User: A helical tyrosine sits at the heart of this site on an AlpA family transcriptional regulator from Sphingomonadaceae.

Target: MTDPANDRLIPLAEVMNIVGYGKTIIYRWIRQGTFPKPCHPGGSSSRWSEIEVRAWKDAQLAQREAA

Starting minibinder: QSASDIIVDLIASSLAGIVKELGPKGKEFRAMAKEFEKNIDEFRRDAKKLLAFTLRLIDLIEKSDKPSDAADGFLYNIFVKDKYFNAFEALKQ

Computed backbone of the complex, before any changes:
Amino acid sequence: MTDPANDRLIPLAEVMNIVGYGKTIIYRWIRQGTFPKPCHPGGSSSRWSEIEVRAWKDAQLAQREAA
Amino acid sequence: QSASDIIVDLIASSLAGIVKELGPKGKEFRAMAKEFEKNIDEFRRDAKKLLAFTLRLIDLIEKSDKPSDAADGFLYNIFVKDKYFNAFEALKQ
């Protein structure tokens, strides 16, 4: 159950902790269009929606049964 | 304009930012920055040496547990942004 009022903008380190993958793979998936894109508050910092990242993880887990 | 010039300029700005952000904690990045400055003309004209240096920088960033917006930005540019991704791929040629 996700609640938009509790969303956080998280840095790359936290994204890595949630999904269990390294920096390079995450950026490759972003380029391929298969992972949530970050926003850049203040222009240079990359931050992700925690809700979107967790939704991506949940979708991967759901796909293992359908495959 | 060339792939090497694009990557050299990216590395120069990225290492400067990483060193500034990490200060004393960025010893390995400072060493890479010094090496880069000493050899910048060589890197502009030798794509194999530039590629090797770039791969070392990527590896160091991947292994670092110290947060750095400049380091994350470097990876985003190399792997996501078309200009830098295409230039990096051209070095591998």
């Amino acid at each position: 159950m996700t609640d938009p009022a509790n969303d956080r903008l998280i840095p790359l380190a936290e994204v890595m902790n949630i999904v269990g993958y390294g920096k390079t793979i995450i950026y490759r998936w972003i380029r391929q269009g298969t992972f949530p894109k970050p926003c850049h508050p203040g222009g240079s910092s990359s931050r992700w929606s925690e809700i979107e990242v967790r939704a991506w993880k949940d979708a991967q887990l759901a796909q293992r049964e359908a495959a | 304009q060339s792939a090497s010039d694009i990557i050299v300029d990216l590395i120069a700005s990225s290492l400067a930012g990483i060193v500034k952000e990490l200060g004393p904690k960025g010893k390995e990045f400072r060493a890479m920055a010094k090496e880069f400055e000493k050899n910048i003309d060589e890197f502009r004209r030798d794509a194999k040496k530039l590629l090797a240096f770039t791969l070392r920088l990527i590896d160091l960033i991947e292994k670092s547990d110290k947060p750095s917006d400049a380091a994350d930005g470097f990876l985003y540019n190399i792997f996501v942004k078309d200009k830098y991704f295409n230039a990096f791929e051209a070095l591998k040629q």

How do they meet?

Reply: The binder's fourth helix gathers Leu75, Tyr76, Phe79 and Val80 around that tyrosine, the target's Tyr27. Helix 3 reaches target Lys23 and Thr24, while helix 5 meets target Arg31. All structures and outcomes here are computed, so they are plausible estimates rather than measurements.

User: Binder Asp72, in helix 4, touches target Leu12 and makes a backbone hydrogen bond with Tyr27. Binder Phe85, in helix 5, rests against target Arg31. Does Asp72Asn + Phe85Leu make a better or worse binder?

Reply: A worse one, by prediction. No reliable pose emerges, so contacts cannot show whether the lost charge or the lost ring matters.

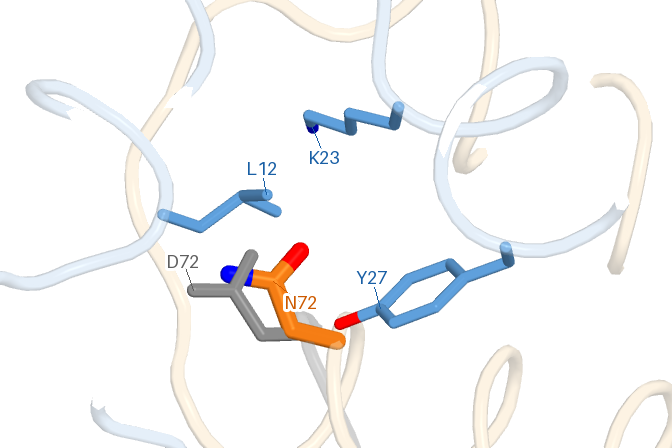
Asp72Asn, with the old side chain gray, the new one orange, and target Leu12, Lys23 and Tyr27 blue. Dashes in these pictures mark polar contacts in a single prediction; a bond that most other predictions lack is treated as absent in the text.

User: Binder Glu62, in helix 3, touches target Lys23 and hydrogen-bonds to Thr24. Binder Val80 touches target Tyr27 and Ile30, its backbone bonding to Arg31. Is binding preserved, improved or reduced following Glu62Ala + Val80Thr?

Reply: Reduced, in the model, and placement is uncertain. Alanine cannot make glutamate's hydrogen bonds, and threonine brings a hydroxyl to a greasy patch; either could hurt.

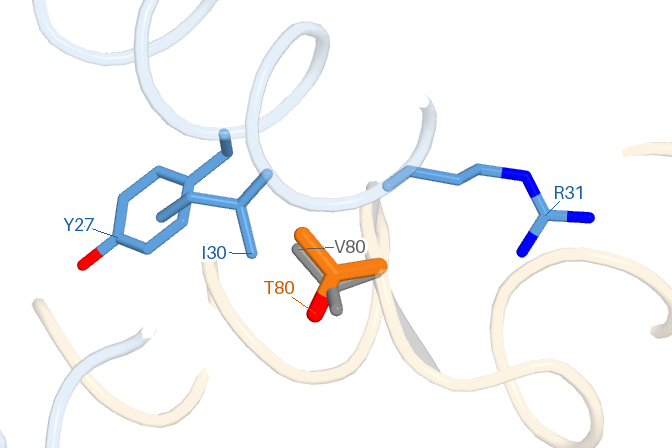
Val80Thr beside target Tyr27, Ile30 and Arg31.

User: Binder Leu75 lies against target Lys23 and Tyr27, and binder Tyr76 against target Tyr27, Pro38 and His40. Does Glu62Pro + Leu75Ala + Tyr76Trp bind less well than the running best?

Reply: Yes, it is expected to bind less well, with no dependable pose. Proline may disturb helix 3, alanine may leave a gap, or tryptophan may crowd its neighbours.

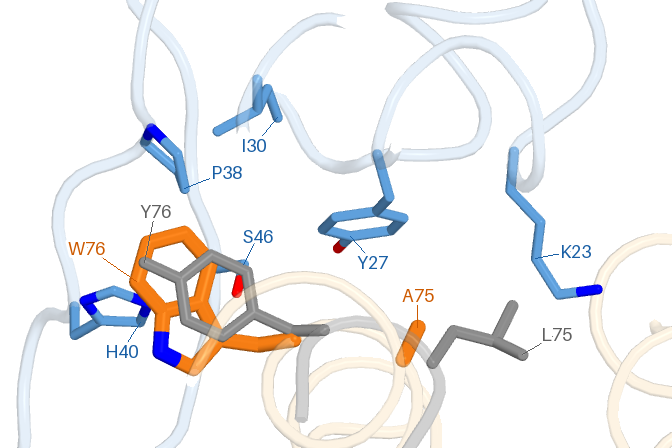
Tyr76Trp + Leu75Ala near target Lys23, Tyr27, Pro38 and His40.

User: If Glu62Tyr + Val80Met were made, changing the side chains facing target Thr24 and Ile30, would it lose grip?

Reply: Yes, its predicted grip would loosen. Its contacts are unresolved, though both replacements add bulk that may fit poorly. The starting design remains the running best.

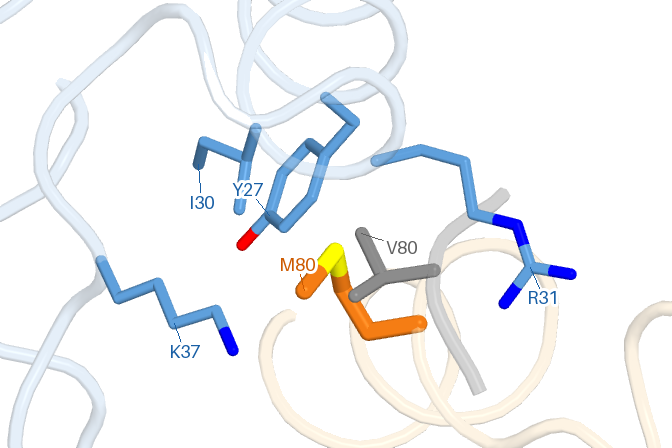
Val80Met with target Tyr27, Ile30, Arg31 and Lys37.

User: How does Glu62Asp + Leu75Phe stack up, given that both old residues lean on target Lys23?

Reply: Far ahead in the predictions, and it becomes the running best. Asp62 keeps a hydrogen bond to target Thr24 but gives up glutamate's other contacts. Phe75 spans target Lys23, Thr24 and Tyr27, and binder Val80 now also presses against target Arg31. The broader ring may fill space beside the shorter acid, but their contributions cannot be separated.

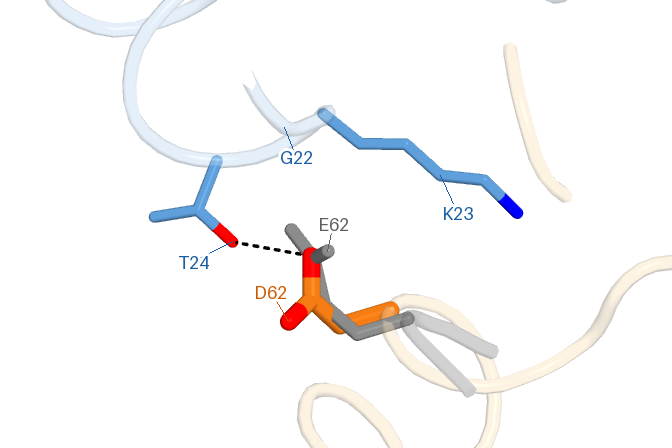
Glu62Asp beside target Gly22, Lys23 and Thr24.

User: The backbone of binder Ile61, in helix 3, hydrogen-bonds to target Lys23, next to Asp62's bond with target Thr24. Does Ile61Ala + Asp62Ser sacrifice binding strength?

Reply: Yes, a great deal of predicted strength. Ala61 keeps the backbone bond, but Ser62 only grazes target Lys23 and Thr24, and binder Phe75 loses contact with that threonine. Aspartate may help seat this corner, though the smaller residue at 61 could also matter.

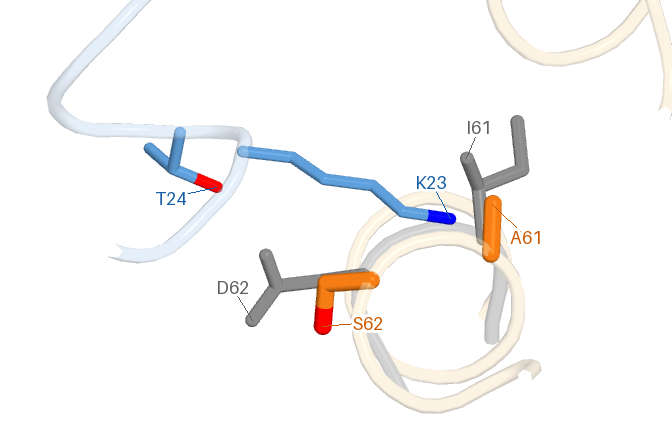
Asp62Ser + Ile61Ala with target Lys23 and Thr24.

User: Binder Asp69, in helix 4, hydrogen-bonds to target Ser45 and forms a salt bridge with Arg47; binder Asp82, in helix 5, pairs with target Arg31. Is Ile61Asp + Asp69Gln + Asp82Tyr better or worse?

Reply: Much worse, as computed, with no trustworthy placement. Removing the acids that face the arginines could be responsible, as could putting a charge at hydrophobic position 61.

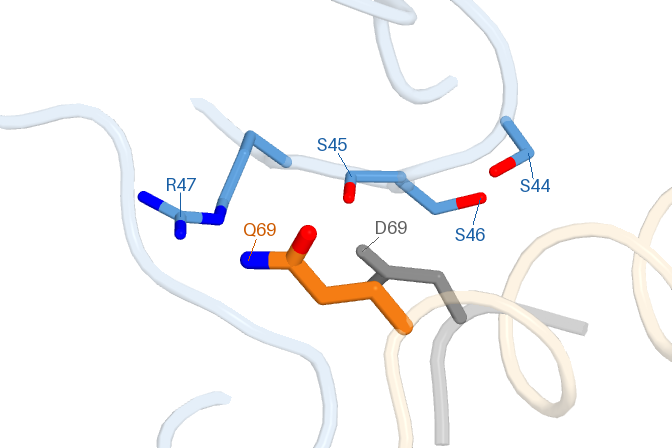
Asp69Gln near target Ser44, Ser45, Ser46 and Arg47.

User: Binder Gly73, in helix 4, has no lasting target contact, while Ile61 has its backbone bond. What happens to binding following Ile61Val + Gly73Asn?

Reply: It improves in the model, and both replacements carry forward. Val61 retains the bond to target Lys23, and Asn73 adds a hydrogen bond to the backbone of target Ser44. That link to a target loop is a plausible cause, although valine may contribute.

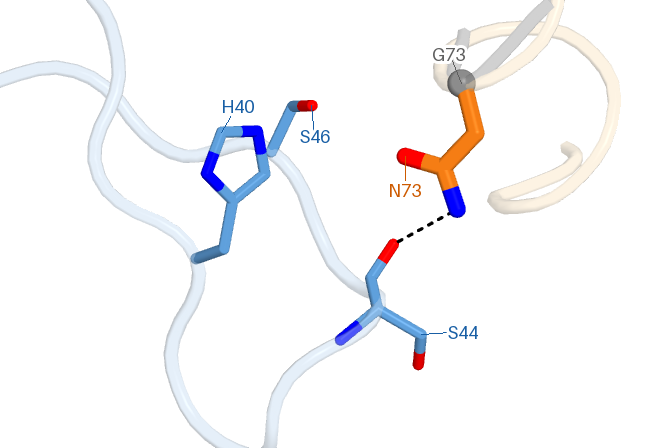
Gly73Asn with target His40, Ser44 and Ser46.

User: Ala33Phe + Phe43Tyr + Leu55Glu changes residues in binder helices 2 and 3 that make no regular target contact. Does it bind less well?

Reply: No, about as well by prediction, and the running best stands. The new side chains stay off the interface. Binder Asp69 gains contact with target Ser44 and loses its salt bridge to Arg47, suggesting that this bridge is dispensable here.

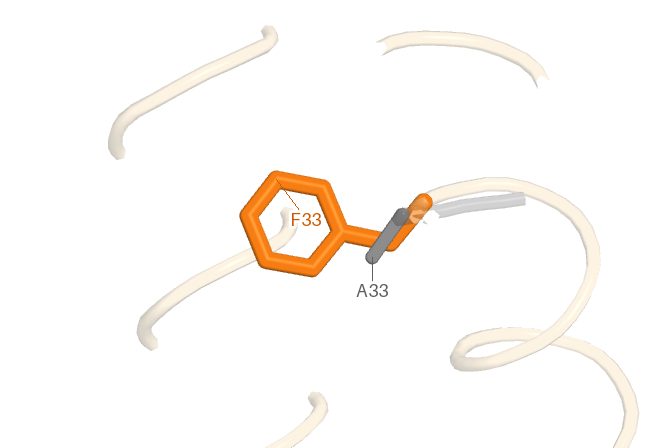
Ala33Phe, with no target residue near enough to draw.

User: Binder Phe79 lies against target Thr24 and Tyr27, as Phe75 does, and binder Asp62 bonds to that threonine. Would Asp62Gln + Phe75Leu + Phe79Gln lose grip?

Reply: Yes, its modelled grip would loosen sharply. Gln62 still bonds to target Thr24, but neither Leu75 nor Gln79 covers it. Binder Asn73 also touches target Ser44 without its hydrogen bond. Losing aromatic cover over the target helix is a likely contributor.

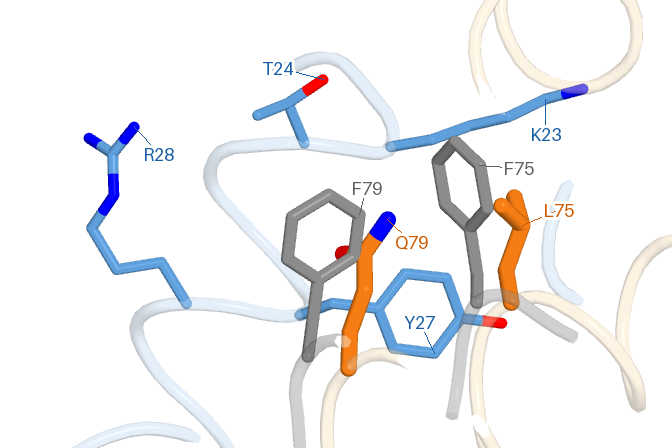
Phe79Gln + Phe75Leu beside target Lys23, Thr24, Tyr27 and Arg28.

User: Asn73Ser + Phe75Gly + Asp82Trp replaces partners of target Ser44, Tyr27 and Arg31, respectively. How does it compare with the running best?

Reply: Far behind on predicted binding, without a settled pose. Glycine removes the ring and may weaken helix 4, serine has less reach, and tryptophan cannot form a salt bridge. Any of these might contribute.

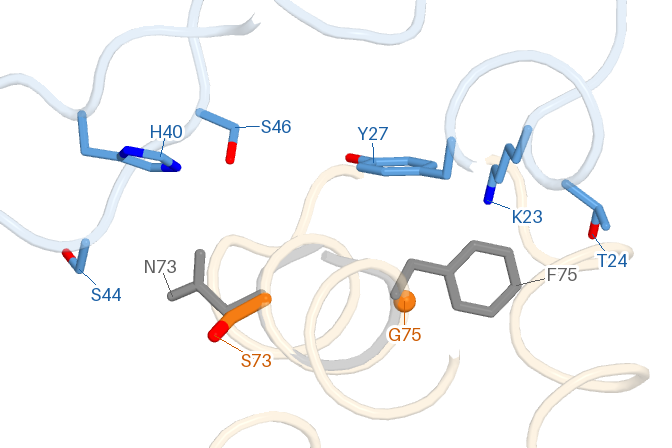
Phe75Gly + Asn73Ser laid onto the earlier design's pose, near target Lys23, Thr24, Tyr27 and Ser44.

User: Binder Ala12 and Ala47, in helices 1 and 3, lie off the interface, and its loop residue Lys81 only brushes target Arg31. Does Ala12Gly + Ala47Pro + Lys81Asp cost binding strength?

Reply: No, computed strength improves, making this candidate the running best. The contacts do not explain why: Gly12 and Pro47 gain no partners, Asp81 still only brushes the arginine, and binder Tyr76 loses contact with target His40. A negative charge in place of a positive one near Arg31 might help.

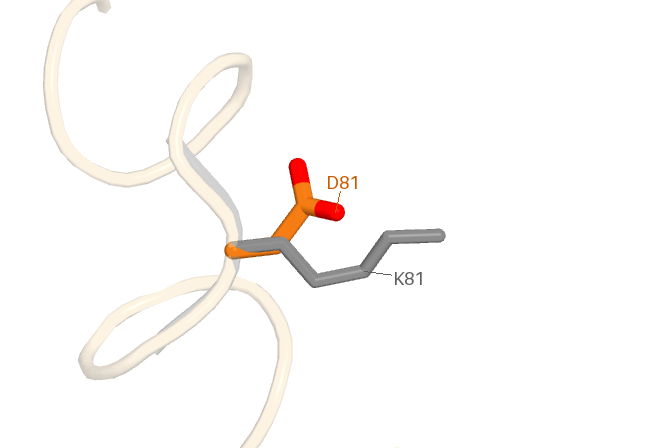
Lys81Asp, with no target residue within drawing range.

User: Binder Phe29 and Asp59, in helices 2 and 3, have no consistent target partners. Does Phe29Tyr + Asp59Ser make a better or worse binder?

Reply: Neither; it is predicted to stay comparable and is not kept. Neither new residue engages the target.

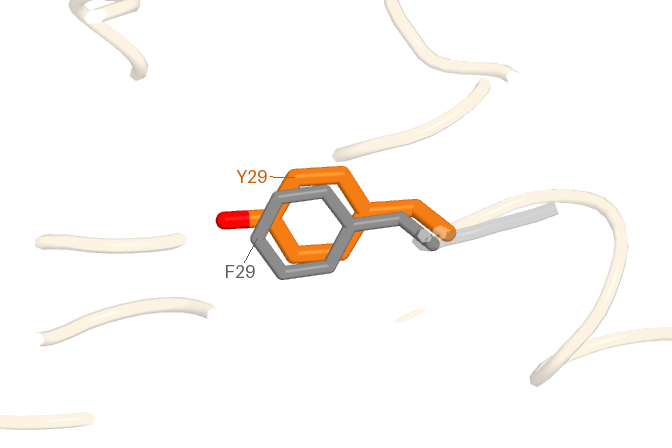
Phe29Tyr, with no target residue close enough to show.

User: Ser4Ala + Ala52Arg + Asp59Ser alters noncontacting positions in binder helices 1 and 3. Is binding preserved, improved or reduced?

Reply: Preserved, in the model, probably because these positions remain outside the interface. The running best is unchanged.

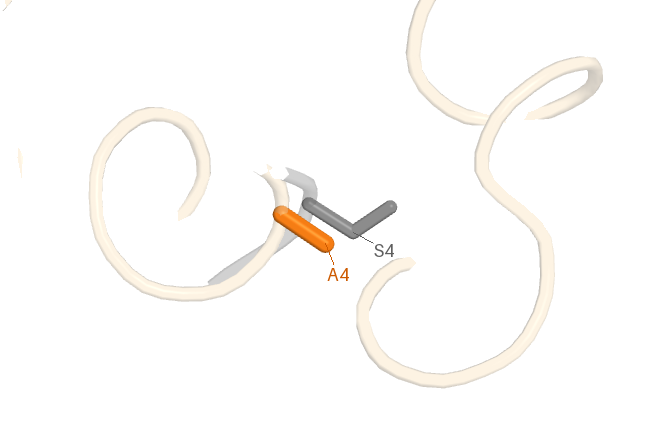
Ser4Ala, with the target too distant to draw.

User: Binder Gly12 has no target partner, while Phe75 covers target Lys23, Thr24 and Tyr27. Does Gly12Ala + Phe75Leu bind less well?

Reply: Yes, far less well by prediction. Leu75 misses target Thr24, binder Asp62 loses its bond there, and binder Val80 stops pressing on target Arg31. Binder Asp72 and Tyr76 recover their starting contacts with target Tyr27 and His40, apparently without compensating. The smaller side chain may let the binder settle differently.

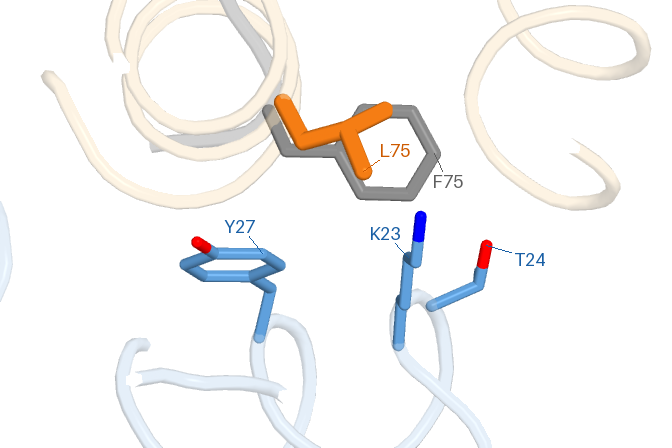
Phe75Leu against target Lys23, Thr24 and Tyr27.

User: Would Phe75Leu + Phe85Tyr lose grip, with the second replacement altering the ring on target Arg31?

Reply: Yes, its expected grip would loosen greatly. Tyr85 keeps that contact, but Leu75 again misses target Thr24, and binder Asp72, Tyr76 and Val80 change contacts in the same way. The recurrence with different companion replacements implicates Phe75Leu, although it is not tested alone.

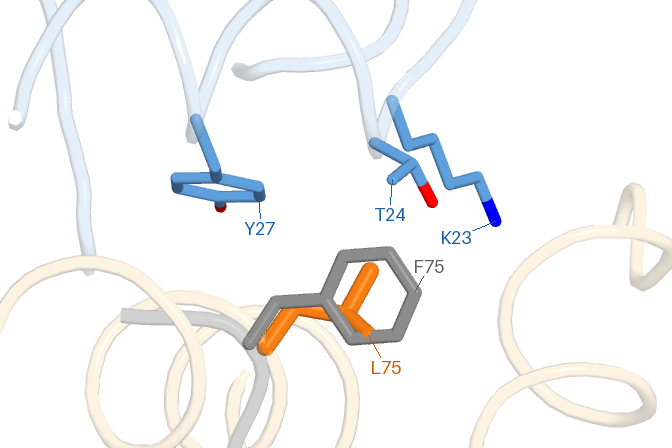
Phe75Leu with target Lys23, Thr24 and Tyr27 alongside.

User: Binder Asp62 and Phe79 both meet target Thr24. Where does Asp62Asn + Phe79Leu stand against the running best?

Reply: Far behind, as modelled. Asn62 keeps the hydrogen bond and Leu79 still touches target Thr24 and Tyr27, yet binder Phe75 loses contact with the threonine. The charge at 62 or the ring at 79 may matter beyond simply making contact.

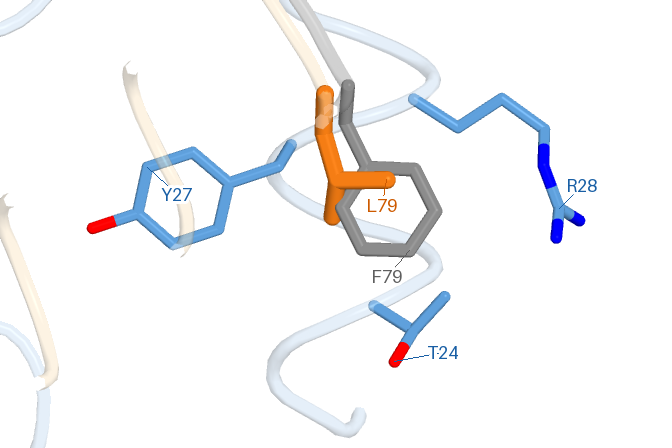
Phe79Leu near target Thr24, Tyr27 and Arg28.

User: Does Asn73Gln + Phe75Val, changing the link to target Ser44 and the ring over target Lys23, Thr24 and Tyr27, sacrifice strength?

Reply: Yes, predicted strength falls steeply, and no clear binding position emerges. Valine is short and less suited to helices, while glutamine may be too long for asparagine's hydrogen bond.

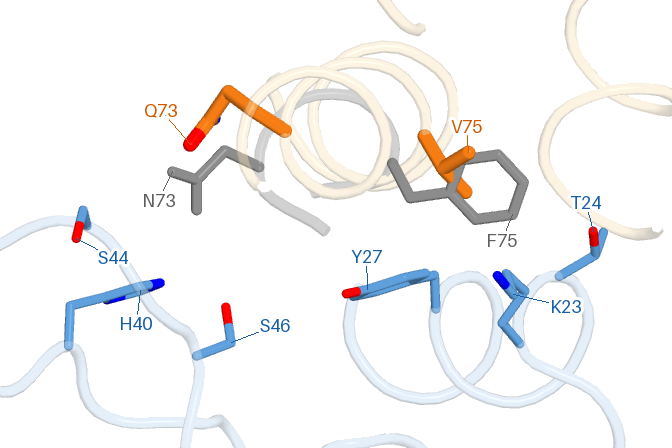
Asn73Gln + Phe75Val with target Lys23, Thr24, Tyr27 and Ser44.

User: Binder Val61 bonds through its backbone to target Lys23, and binder Phe85 rests on target Arg31. Is Val61Glu + Phe85Glu a better or worse binder?

Reply: A much worse one, by prediction, with its pose in doubt. Although both acids would lie near positive target residues, that attraction may not make up for lost hydrophobic packing.

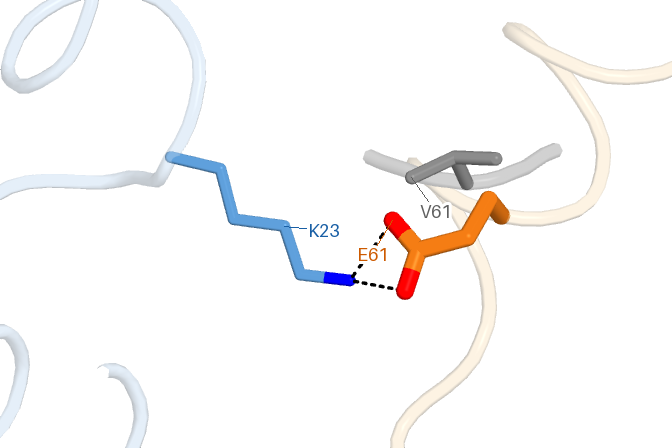
Val61Glu beside target Lys23.

User: Which design is best overall, and what does this target want?

Reply: The best carries Ala12Gly + Ala47Pro + Ile61Val + Glu62Asp + Gly73Asn + Leu75Phe + Lys81Asp. It is predicted to bind far better than the start, with a confidently modelled interface.

Its sequence: QSASDIIVDLIGSSLAGIVKELGPKGKEFRAMAKEFEKNIDEFRRDPKKLLAFTLRLIDLVDKSDKPSDAADNFFYNIFVDDKYFNAFEALKQ

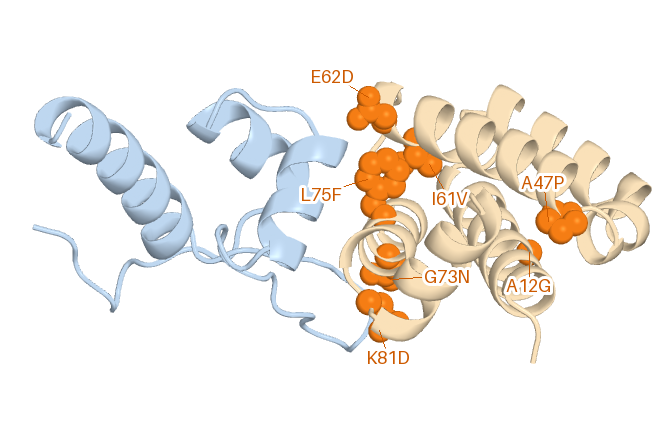
The final complex, with the target pale blue, the binder pale orange, and side chains that differ from the start as orange spheres.

The predictions favor an aromatic, hydrophobic face around target Tyr27: binder Phe75 and Phe79 extending over target Thr24, Tyr76 reaching target Pro38, and Val80 meeting target Ile30 and Arg31. Phenylalanine at 75 has the most consistent support. Around that core, they favor short polar side chains, with Asp62 bonding to target Thr24, Asn73 to the backbone of target Ser44, and Asp69 to target Ser45. Binder Asp82 and Phe85 offer target Arg31 a charge partner and a flat surface.

They disfavor candidates that shrink position 75, remove the rings at 79 or 85, give up aspartate at 62 or 82, or put an acid at 61. Positions away from the interface appear more tolerant. Because every candidate combines replacements, each single-position preference remains an inference.